Surface Determinants of Minibinder Recognition on a HicB Family Antitoxin

The most distinctive residue of this site is an arginine on a target helix, a long, positively charged side chain that four neighbouring residues of the binder's first helix engage at once. The target is a type II toxin-antitoxin system HicB family antitoxin from unclassified Planctomycetaceae; antitoxins of this family neutralise a partner toxin. The binder is an 86-residue minibinder of three helices. All structures here are computed, and the verdicts on binding derive from how the predicted interfaces score, not from measurement.

Target sequence: MTNLSAKNGSEEFKPLPQAAAESPVFSLNVHVCRTGEGVEAQAANLPGFSCCAADERTALQKLLAAVKNHVAGCLARGEVIEWIDPPKEPEDGMQHRVIPFHL
Starting design: SEEEELFERYYSAATDYYYYLNEEKDEEEIALARKRFVEALKLLVPYYKKVVELIEKSPNKEKYKYNKYMLKEAIEHFEKEIKELQ

Co-folded model of the target and the binder:
Amino acid sequence: MTNLSAKNGSEEFKPLPQAAAESPVFSLNVHVCRTGEGVEAQAANLPGFSCCAADERTALQKLLAAVKNHVAGCLARGEVIEWIDPPKEPEDGMQHRVIPFHL
Amino acid sequence: SEEEELFERYYSAATDYYYYLNEEKDEEEIALARKRFVEALKLLVPYYKKVVELIEKSPNKEKYKYNKYMLKEAIEHFEKEIKELQ
């Protein structure tokens, strides 16, 4: 209990089960590929999320922001998050990324 | 927070490494980026393993069984990356 709040300067470093429940960690699987003018990023374990950007970092940032918003909304409304398991397989020319995140 | 620092370190190192690899930077630059990526993973993996252990000991473990599953899959993926890139 005492390690819940911040006894040694980082409650975020001590992910208790209740802390994990209040700020759960997720893992997004992403497929990336170069396009003619940039990078396309598609979520492989959550349907309906993709984006394009000039470079991979920007594409991943945009995709992650959209996914975090969706996941947070599902949790707030008590809705099931439709994770795809196993994640989609990458198509030819796509590279795979695993992006941890928490809300 | 330390969680945010771990995520930022991992995210930055991963995107730098893949950028350098995809842009065919010289081998010394790629090697440095690869090393930073492996170092970030070596910090992140123990964090995930600790979270998994805490979920397993929780009276609410059934509520978080899918988060535990996702973390275990991510750990496996990251350990493969460490082995391959180290």

The arginine is the target's Arg57. In the starting model, binder Tyr11 hydrogen-bonds to its backbone, Ser12 and Thr15 also hydrogen-bond to it, and Asp16 forms a salt bridge with it. Beside it lies a greasier surface, where binder Phe7 rests on the target's Val25, Pro100, Phe101 and His102. Helix 2 adds Tyr48 and Leu54, and helix 3 closes the far side, with Tyr66 and Met70 against the target's Trp83. Each round below makes two changes to the incumbent, the best design so far.

(1) The first round makes p.Tyr11Leu, on helix 1, and p.His77Met, on helix 3. The variant is predicted to bind far worse, and the starting design remains the incumbent. Tyr11 had lain over the target's Arg57, Leu60 and Gln61, with hydrogen bonds to the backbone of Arg57 and Gln61; His77 had rested on Val98. The variant's placement is too uncertain for new contacts to be read. Leucine has no hydroxyl to replace those hydrogen bonds, which may contribute, but the two changes are not separated.

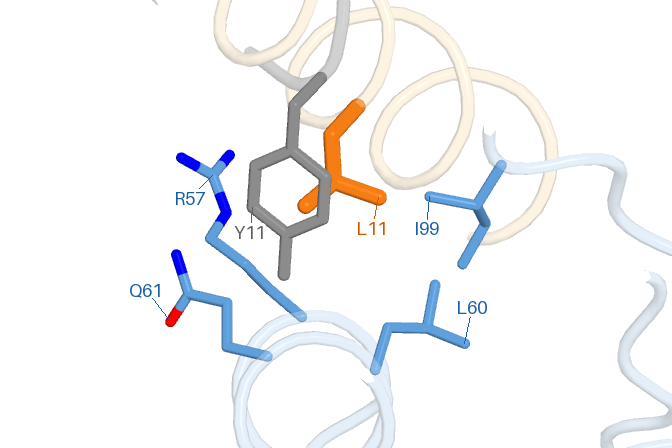
Close-up of p.Tyr11Leu with the target's Arg57, Leu60, Gln61 and Ile99; the old side chain is gray, the new one orange and the target's residues blue. In every panel, a dashed line is a polar contact in that particular model; the text follows the consensus of the predictions, so the two can differ.

(2) Round 2 pairs p.Phe7Asn, on helix 1, with p.His77Met. This design is predicted to bind far worse than the incumbent, which is kept. Phe7 had covered the target's Val25, Pro100, Phe101 and His102. Again the model gives no dependable placement. A small polar amide is probably a poor substitute for an aromatic ring on so nonpolar a patch, although p.His77Met may share the blame.

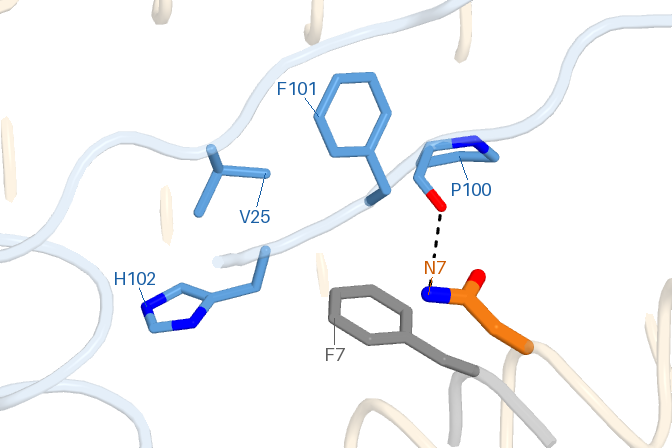
Close-up of p.Phe7Asn with the target's Val25, Pro100, Phe101 and His102.

(3) Round 3 introduces p.Ser1Ala, at the binder's N-terminus, and p.Tyr11Asp. The pair is predicted to bind worse, so the incumbent stands. Residue 1 has no lasting contact in either form. Asp11 loses everything Tyr11 had held on the target, and as the binder resettles, Ser12 and Thr15 lose their hydrogen bonds to Arg57. Tyr48 gains one to Ser27, apparently too little to compensate. The likely reason is that aspartate is too short and polar to cover Leu60 as the ring did.

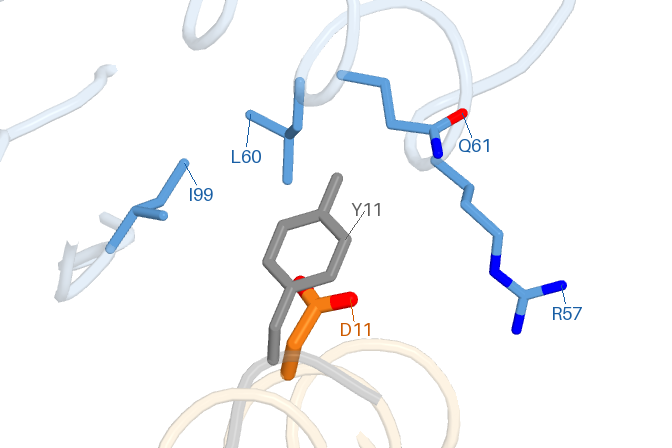
Close-up of p.Tyr11Asp with the target's Arg57, Leu60, Gln61 and Ile99.

(4) In round 4 the changes are p.Glu23Gln, near the end of helix 1, and p.Tyr48Arg, on helix 2. Predicted to bind worse, the variant leaves the incumbent in place. Residue 23 only grazes the target's Arg34 before and after. Tyr48 had rested on Val25 and Pro100, whereas Arg48 makes slight contact with them and with Phe26. A charged side chain probably suits this nonpolar surface less well than an aromatic one.

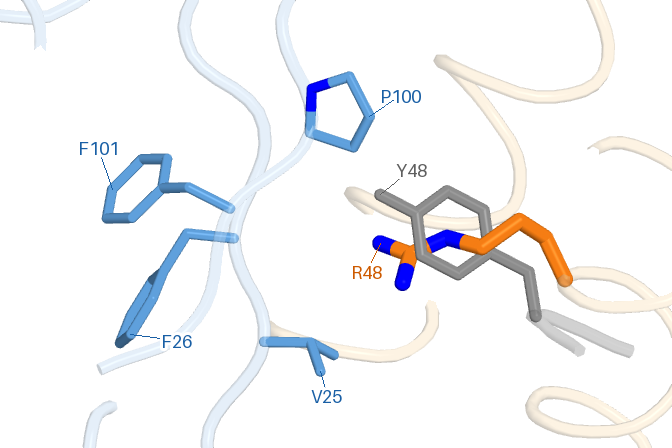
Close-up of p.Tyr48Arg with the target's Val25, Phe26, Pro100 and Phe101.

(5) Round 5 combines p.Ser1Leu with p.Tyr18Lys, the latter on helix 1. The result is predicted to bind far worse, and the incumbent is retained. Leu1 finds no lasting contact. Tyr18 had lain against the target's Arg97, which Lys18 scarcely reaches; nearby, Tyr11 loses its hold on Gln61 and Ser12 its hydrogen bond to Arg57. Putting one positive charge beside another is a plausible cause.

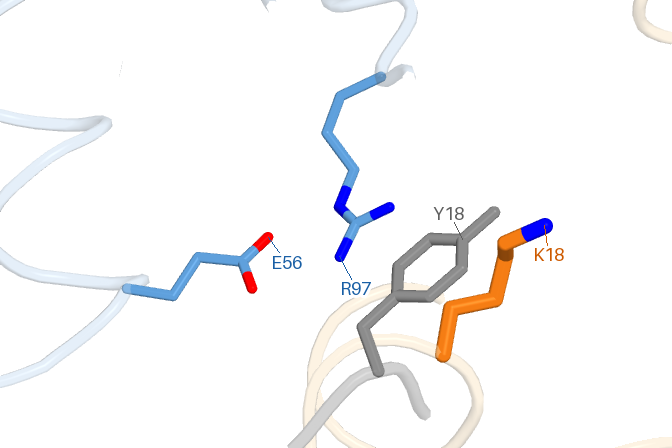
Close-up of p.Tyr18Lys with the target's Glu56 and Arg97.

(6) Round 6 tests p.Phe7Arg together with p.Glu23Asp. Here too the design is predicted to bind far worse, so it is not carried forward. Arg7 loses Val25 and keeps only marginal contact with the target's Pro100, Phe101 and His102, while residue 23 still just grazes Arg34. The binder shifts, and Tyr11 comes away from Arg57 and Leu60. Replacing a nonpolar ring with a charged chain is the likeliest explanation.

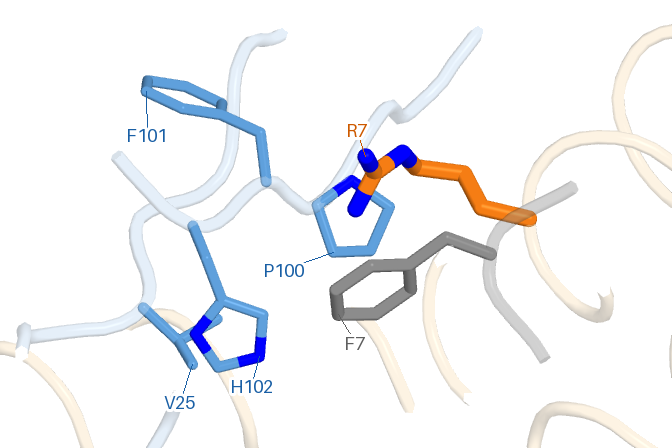
Close-up of p.Phe7Arg with the target's Val25, Pro100, Phe101 and His102.

(7) Round 7 brings p.Asn22Asp, at the end of helix 1, and p.Leu54Ile, on helix 2. The variant is predicted to bind about as well as the incumbent, which is kept. Asp22 gains a salt bridge with the target's Arg34 but also sits near the like-charged Glu56. Ile54 exchanges Leu16 for Pro17 and Ala21, one nonpolar footing for another. The gains and costs may simply cancel.

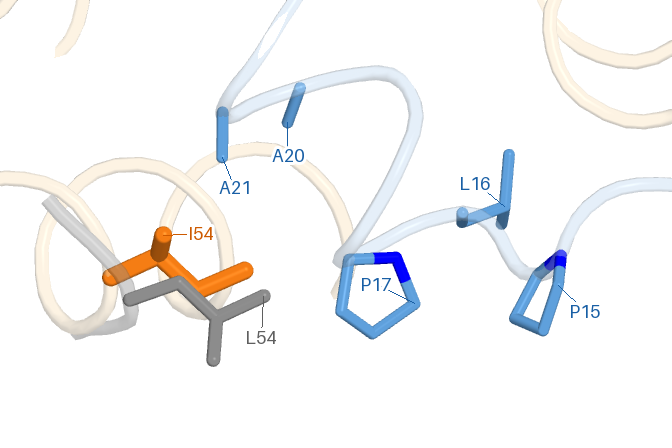
Close-up of p.Leu54Ile with the target's Pro15, Leu16, Pro17, Ala20 and Ala21.

(8) Round 8 carries p.Ala74Arg and p.Phe78Leu, both on helix 3. It is predicted to bind far worse, and the incumbent is unchanged. Ala74 had lightly met the target's Ser27 and Val98, and Phe78 had rested on Val98 and Pro100. No reliable placement emerges for the variant. Arginine is much bulkier than alanine and may not fit so close to the target, but the smaller Leu78 could equally be responsible.

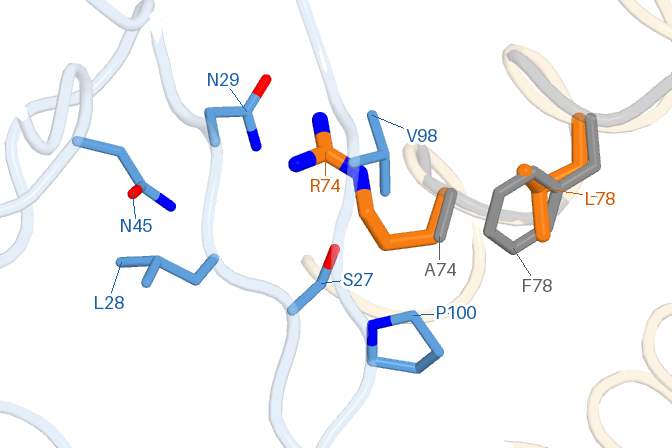
Close-up of p.Ala74Arg and p.Phe78Leu, the variant laid onto the earlier design's pose, with the target's Ser27, Leu28, Asn29, Asn45, Val98 and Pro100.

(9) Round 9 makes p.Glu4Leu and p.Asp16Tyr, both on helix 1. Once more the design is predicted to bind far worse, and the incumbent holds. Leu4 gains a firmer contact with the target's His102, but Tyr16 has no lasting contact where Asp16 had formed a salt bridge with Arg57. Ser12 loses its hydrogen bond to the same arginine. Losing the negative charge that had paired with Arg57 is the likely cost.

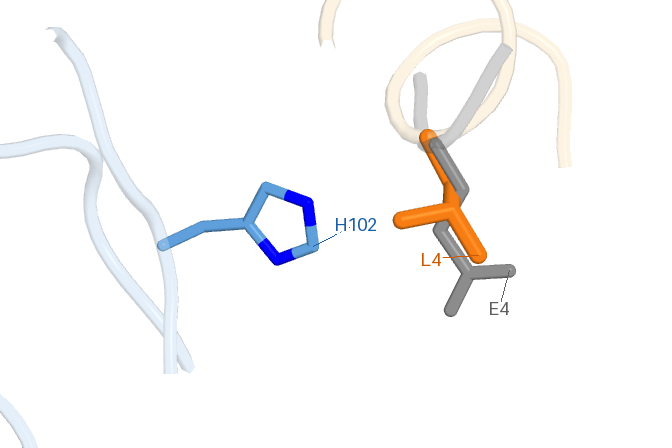
Close-up of p.Glu4Leu with the target's His102.

(10) Round 10 makes p.Glu2Asp, at the start of helix 1, and p.Leu71Arg, on helix 3. This variant is predicted to bind better and becomes the incumbent. Asp2 now touches the target's Pro15, while Arg71 stays against Val25, as Leu71 had. The binder shifts: Glu3 gains a hydrogen bond to His102, Tyr47 reaches Ala20 and Lys50 reaches Pro17, though Tyr48 loosens from Val25 and Pro100. The hydrocarbon part of arginine may allow it to keep the nonpolar contact. Neither change can be credited alone.

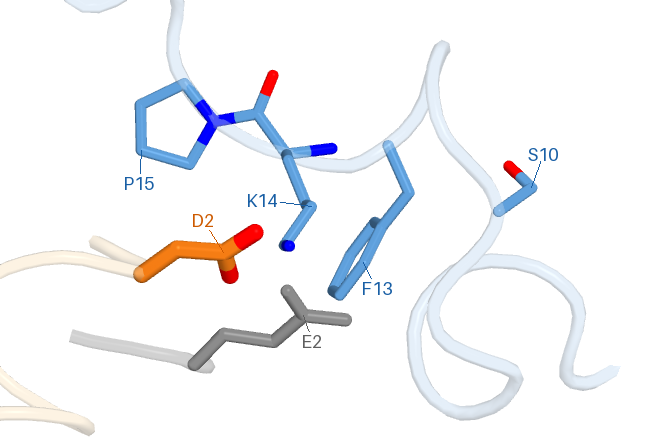
Close-up of p.Glu2Asp with the target's Ser10, Phe13, Lys14 and Pro15.

(11) Round 11 applies p.Asp2Glu and p.Tyr11Phe to the new incumbent. They are together predicted to bind worse, so Asp2 and Tyr11 stay. Glu2 loses Pro15. Phe11 still covers the target's Leu60 and Ile99 and adds Gln61 and Leu64, but the hydrogen bond to the Arg57 backbone is gone, as is Glu3's to His102. Phenylalanine lacks tyrosine's hydroxyl, a probable part of the loss.

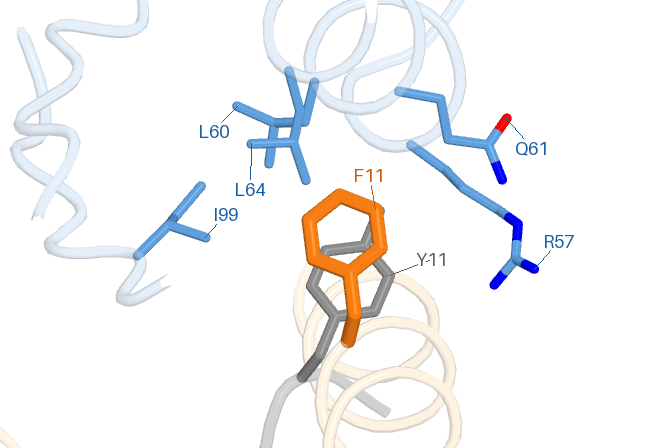
Close-up of p.Tyr11Phe with the target's Arg57, Leu60, Gln61, Leu64 and Ile99.

(12) Round 12 pairs p.Tyr48Trp, on helix 2, with p.Tyr64Met, on helix 3. The outcome is predicted to bind worse, and the incumbent survives. Trp48 rests more fully on the target's Pro100 than Tyr48 did, and Met64 keeps the contact with Glu22. Asn67 and Arg71 even gain hydrogen bonds to the backbone of Val25 and Ala20. These contacts do not explain the decline.

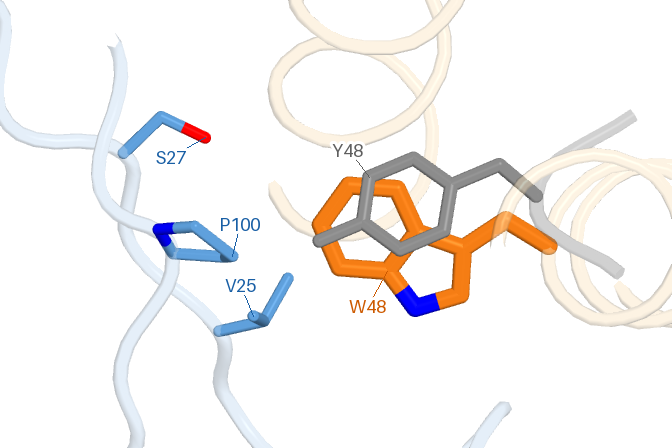
Close-up of p.Tyr48Trp with the target's Val25, Ser27 and Pro100.

(13) Round 13 places p.Glu4Arg and p.Phe7Lys on helix 1. The double variant is predicted to bind far worse and is set aside. Arg4 keeps Glu4's hydrogen bond and contact with the target's His102. Lys7, however, retains only Pro100 of the four residues Phe7 had covered, and Glu3 loses His102. As with the earlier substitutions at this position, a polar chain seems unable to replace the ring.

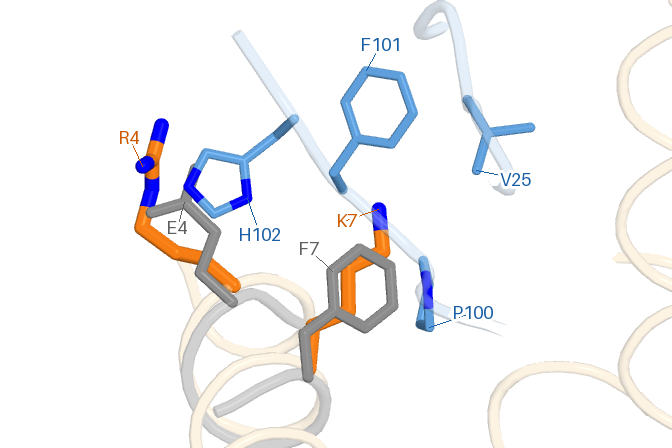
Close-up of p.Phe7Lys and p.Glu4Arg with the target's Val25, Pro100, Phe101 and His102.

(14) Round 14 returns to p.Asp2Glu, now alongside p.Ala14Met on helix 1. The design is predicted to bind better and takes over as the incumbent. Glu2 trades the target's Pro15 for Leu16. Ala14 had no lasting contact, while Met14 lies against Arg97. The longer side chain probably helps by reaching a surface that alanine could not, though p.Asp2Glu may contribute as well.

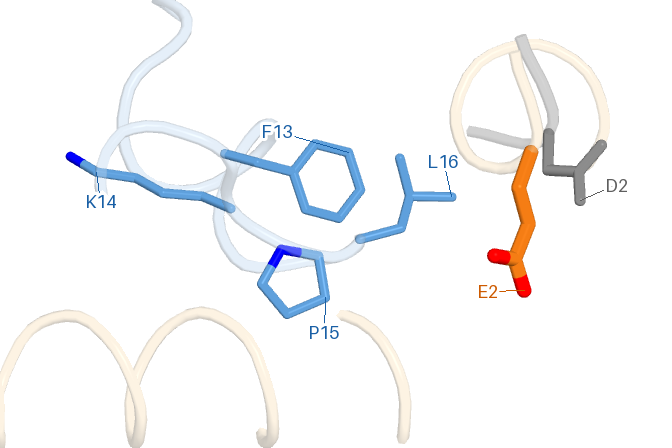
Close-up of p.Asp2Glu with the target's Phe13, Lys14, Pro15 and Leu16.

(15) Round 15 consists of p.Thr15Val and p.Tyr18Met, both on helix 1. It is predicted to bind worse, and the incumbent keeps its place. Val15 touches the target's Arg57 but has no hydroxyl with which to keep Thr15's hydrogen bond, a plausible reason for the drop. Met18 remains on Arg97 and adds Glu56, so its contacts alone reveal no loss.

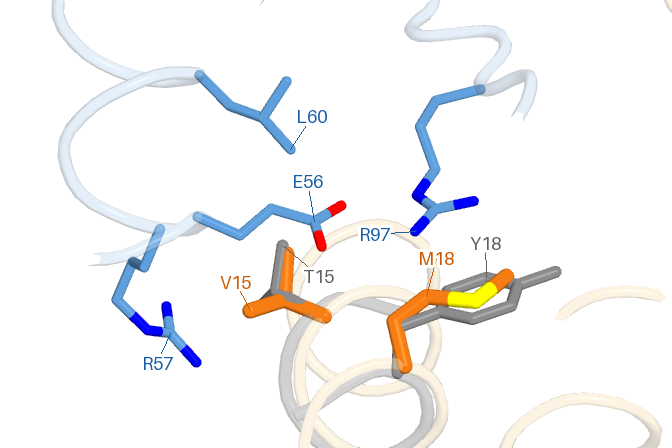
Close-up of p.Tyr18Met and p.Thr15Val with the target's Glu56, Arg57, Leu60 and Arg97.

(16) Round 16 makes p.Glu3Ile, on helix 1, and p.Phe78Leu, on helix 3. The variant is predicted to bind far worse than the incumbent, which remains. Ile3 loses the hydrogen bond and contact with the target's His102, and Leu78 no longer reaches Val98. Lys50 and Val51 also leave Pro17. Isoleucine cannot form a side-chain hydrogen bond, and leucine is smaller than phenylalanine; either could matter.

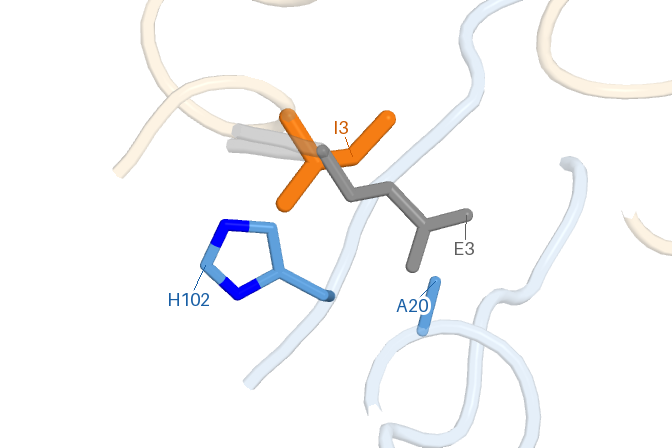
Close-up of p.Glu3Ile with the target's Ala20 and His102.

(17) Round 17 changes p.Tyr11Ser, on helix 1, and p.Tyr47Phe, on helix 2. The pair is predicted to bind about as well as the incumbent, which stays. Ser11 grazes the target's Ile99 and gives up both Leu60 and the hydrogen bond to the Arg57 backbone. Phe47 keeps Pro17 and Ala20, as expected if the ring matters more there than the hydroxyl. Why losing Tyr11 costs so little here is not clear from the contacts.

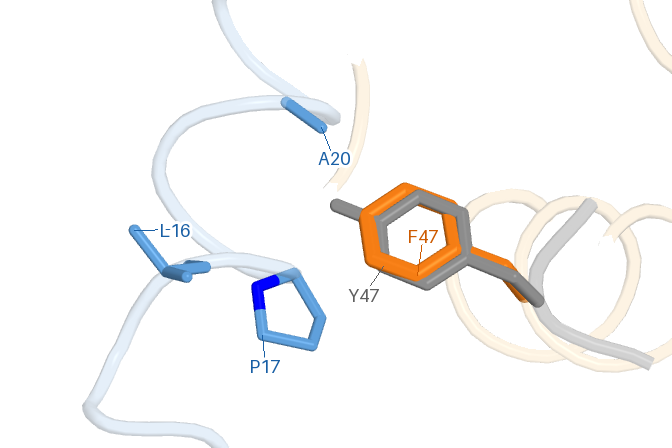
Close-up of p.Tyr47Phe with the target's Leu16, Pro17 and Ala20.

(18) Round 18 makes p.Glu4Asn, on helix 1, and p.Arg71Phe, on helix 3. This combination is predicted to bind worse and is not adopted. Asn4 gains a hydrogen bond to the target's His102, and Phe71 covers Phe26 as well as Val25. Against that, Glu3 loses its hydrogen bond to His102, and Val51 leaves Pro17 and Ala21. The contacts point both ways and do not settle the cause.

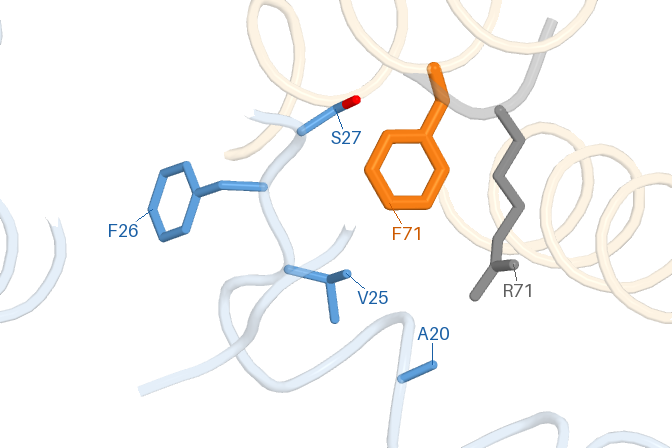
Close-up of p.Arg71Phe with the target's Ala20, Val25, Phe26 and Ser27.

The best design overall is therefore the one from round 14, predicted to bind far better than the starting design. It differs from the start by p.Ala14Met and p.Leu71Arg, with position 2 back to glutamate.

Final design: SEEEELFERYYSAMTDYYYYLNEEKDEEEIALARKRFVEALKLLVPYYKKVVELIEKSPNKEKYKYNKYMRKEAIEHFEKEIKELQ

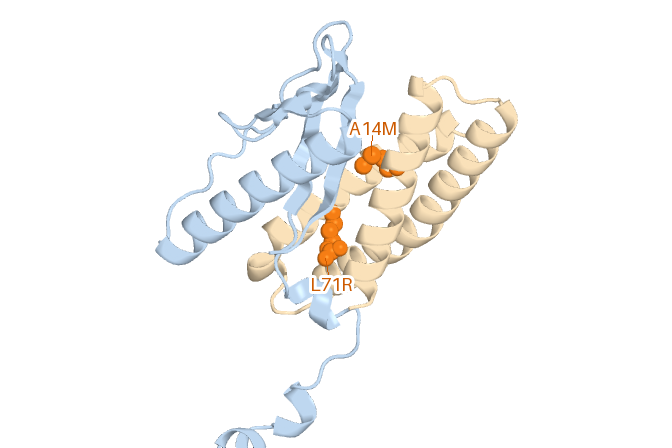
The whole final complex, with the target in pale blue, the binder in pale orange and the side chains that differ from the start as orange spheres.

What this target wants from a binder, as far as the predictions show, is a first helix that joins an aromatic anchor to well-placed polar groups. Position 7 gives the most consistent lesson: the predictions favor phenylalanine against the target's Val25, Pro100, Phe101 and His102, and asparagine, arginine and lysine all come with large predicted losses. Phenylalanine is likewise favored at position 78, near Val98, over leucine. Tyrosine is favored at 18, beside Arg97, over lysine and methionine, and at 48, near Pro100, over arginine and tryptophan. Each of these tests carried a second change, so the lessons are strong hints, not proofs.

Around Arg57, the predictions favor keeping aspartate at 16 for its charge and threonine at 15 for its hydrogen bond. Position 11 is less certain: leucine, aspartate and phenylalanine accompany losses, yet serine, paired with p.Tyr47Phe, does not. Glutamate at 3 appears useful for its hydrogen bond to His102. At position 4, leucine, arginine and asparagine all keep or strengthen contact with His102, yet none accompanies a gain.

Methionine at 14, reaching Arg97, and arginine at 71, resting on Val25, belong to the predicted improvements, each alongside a change at position 2. What to avoid is clearest at the nonpolar patch, where polar or charged side chains should not replace the rings, and next to Arg97, where another positive charge is a poor choice. More contacts alone are no guide, since some rounds gain them and are still predicted to bind worse.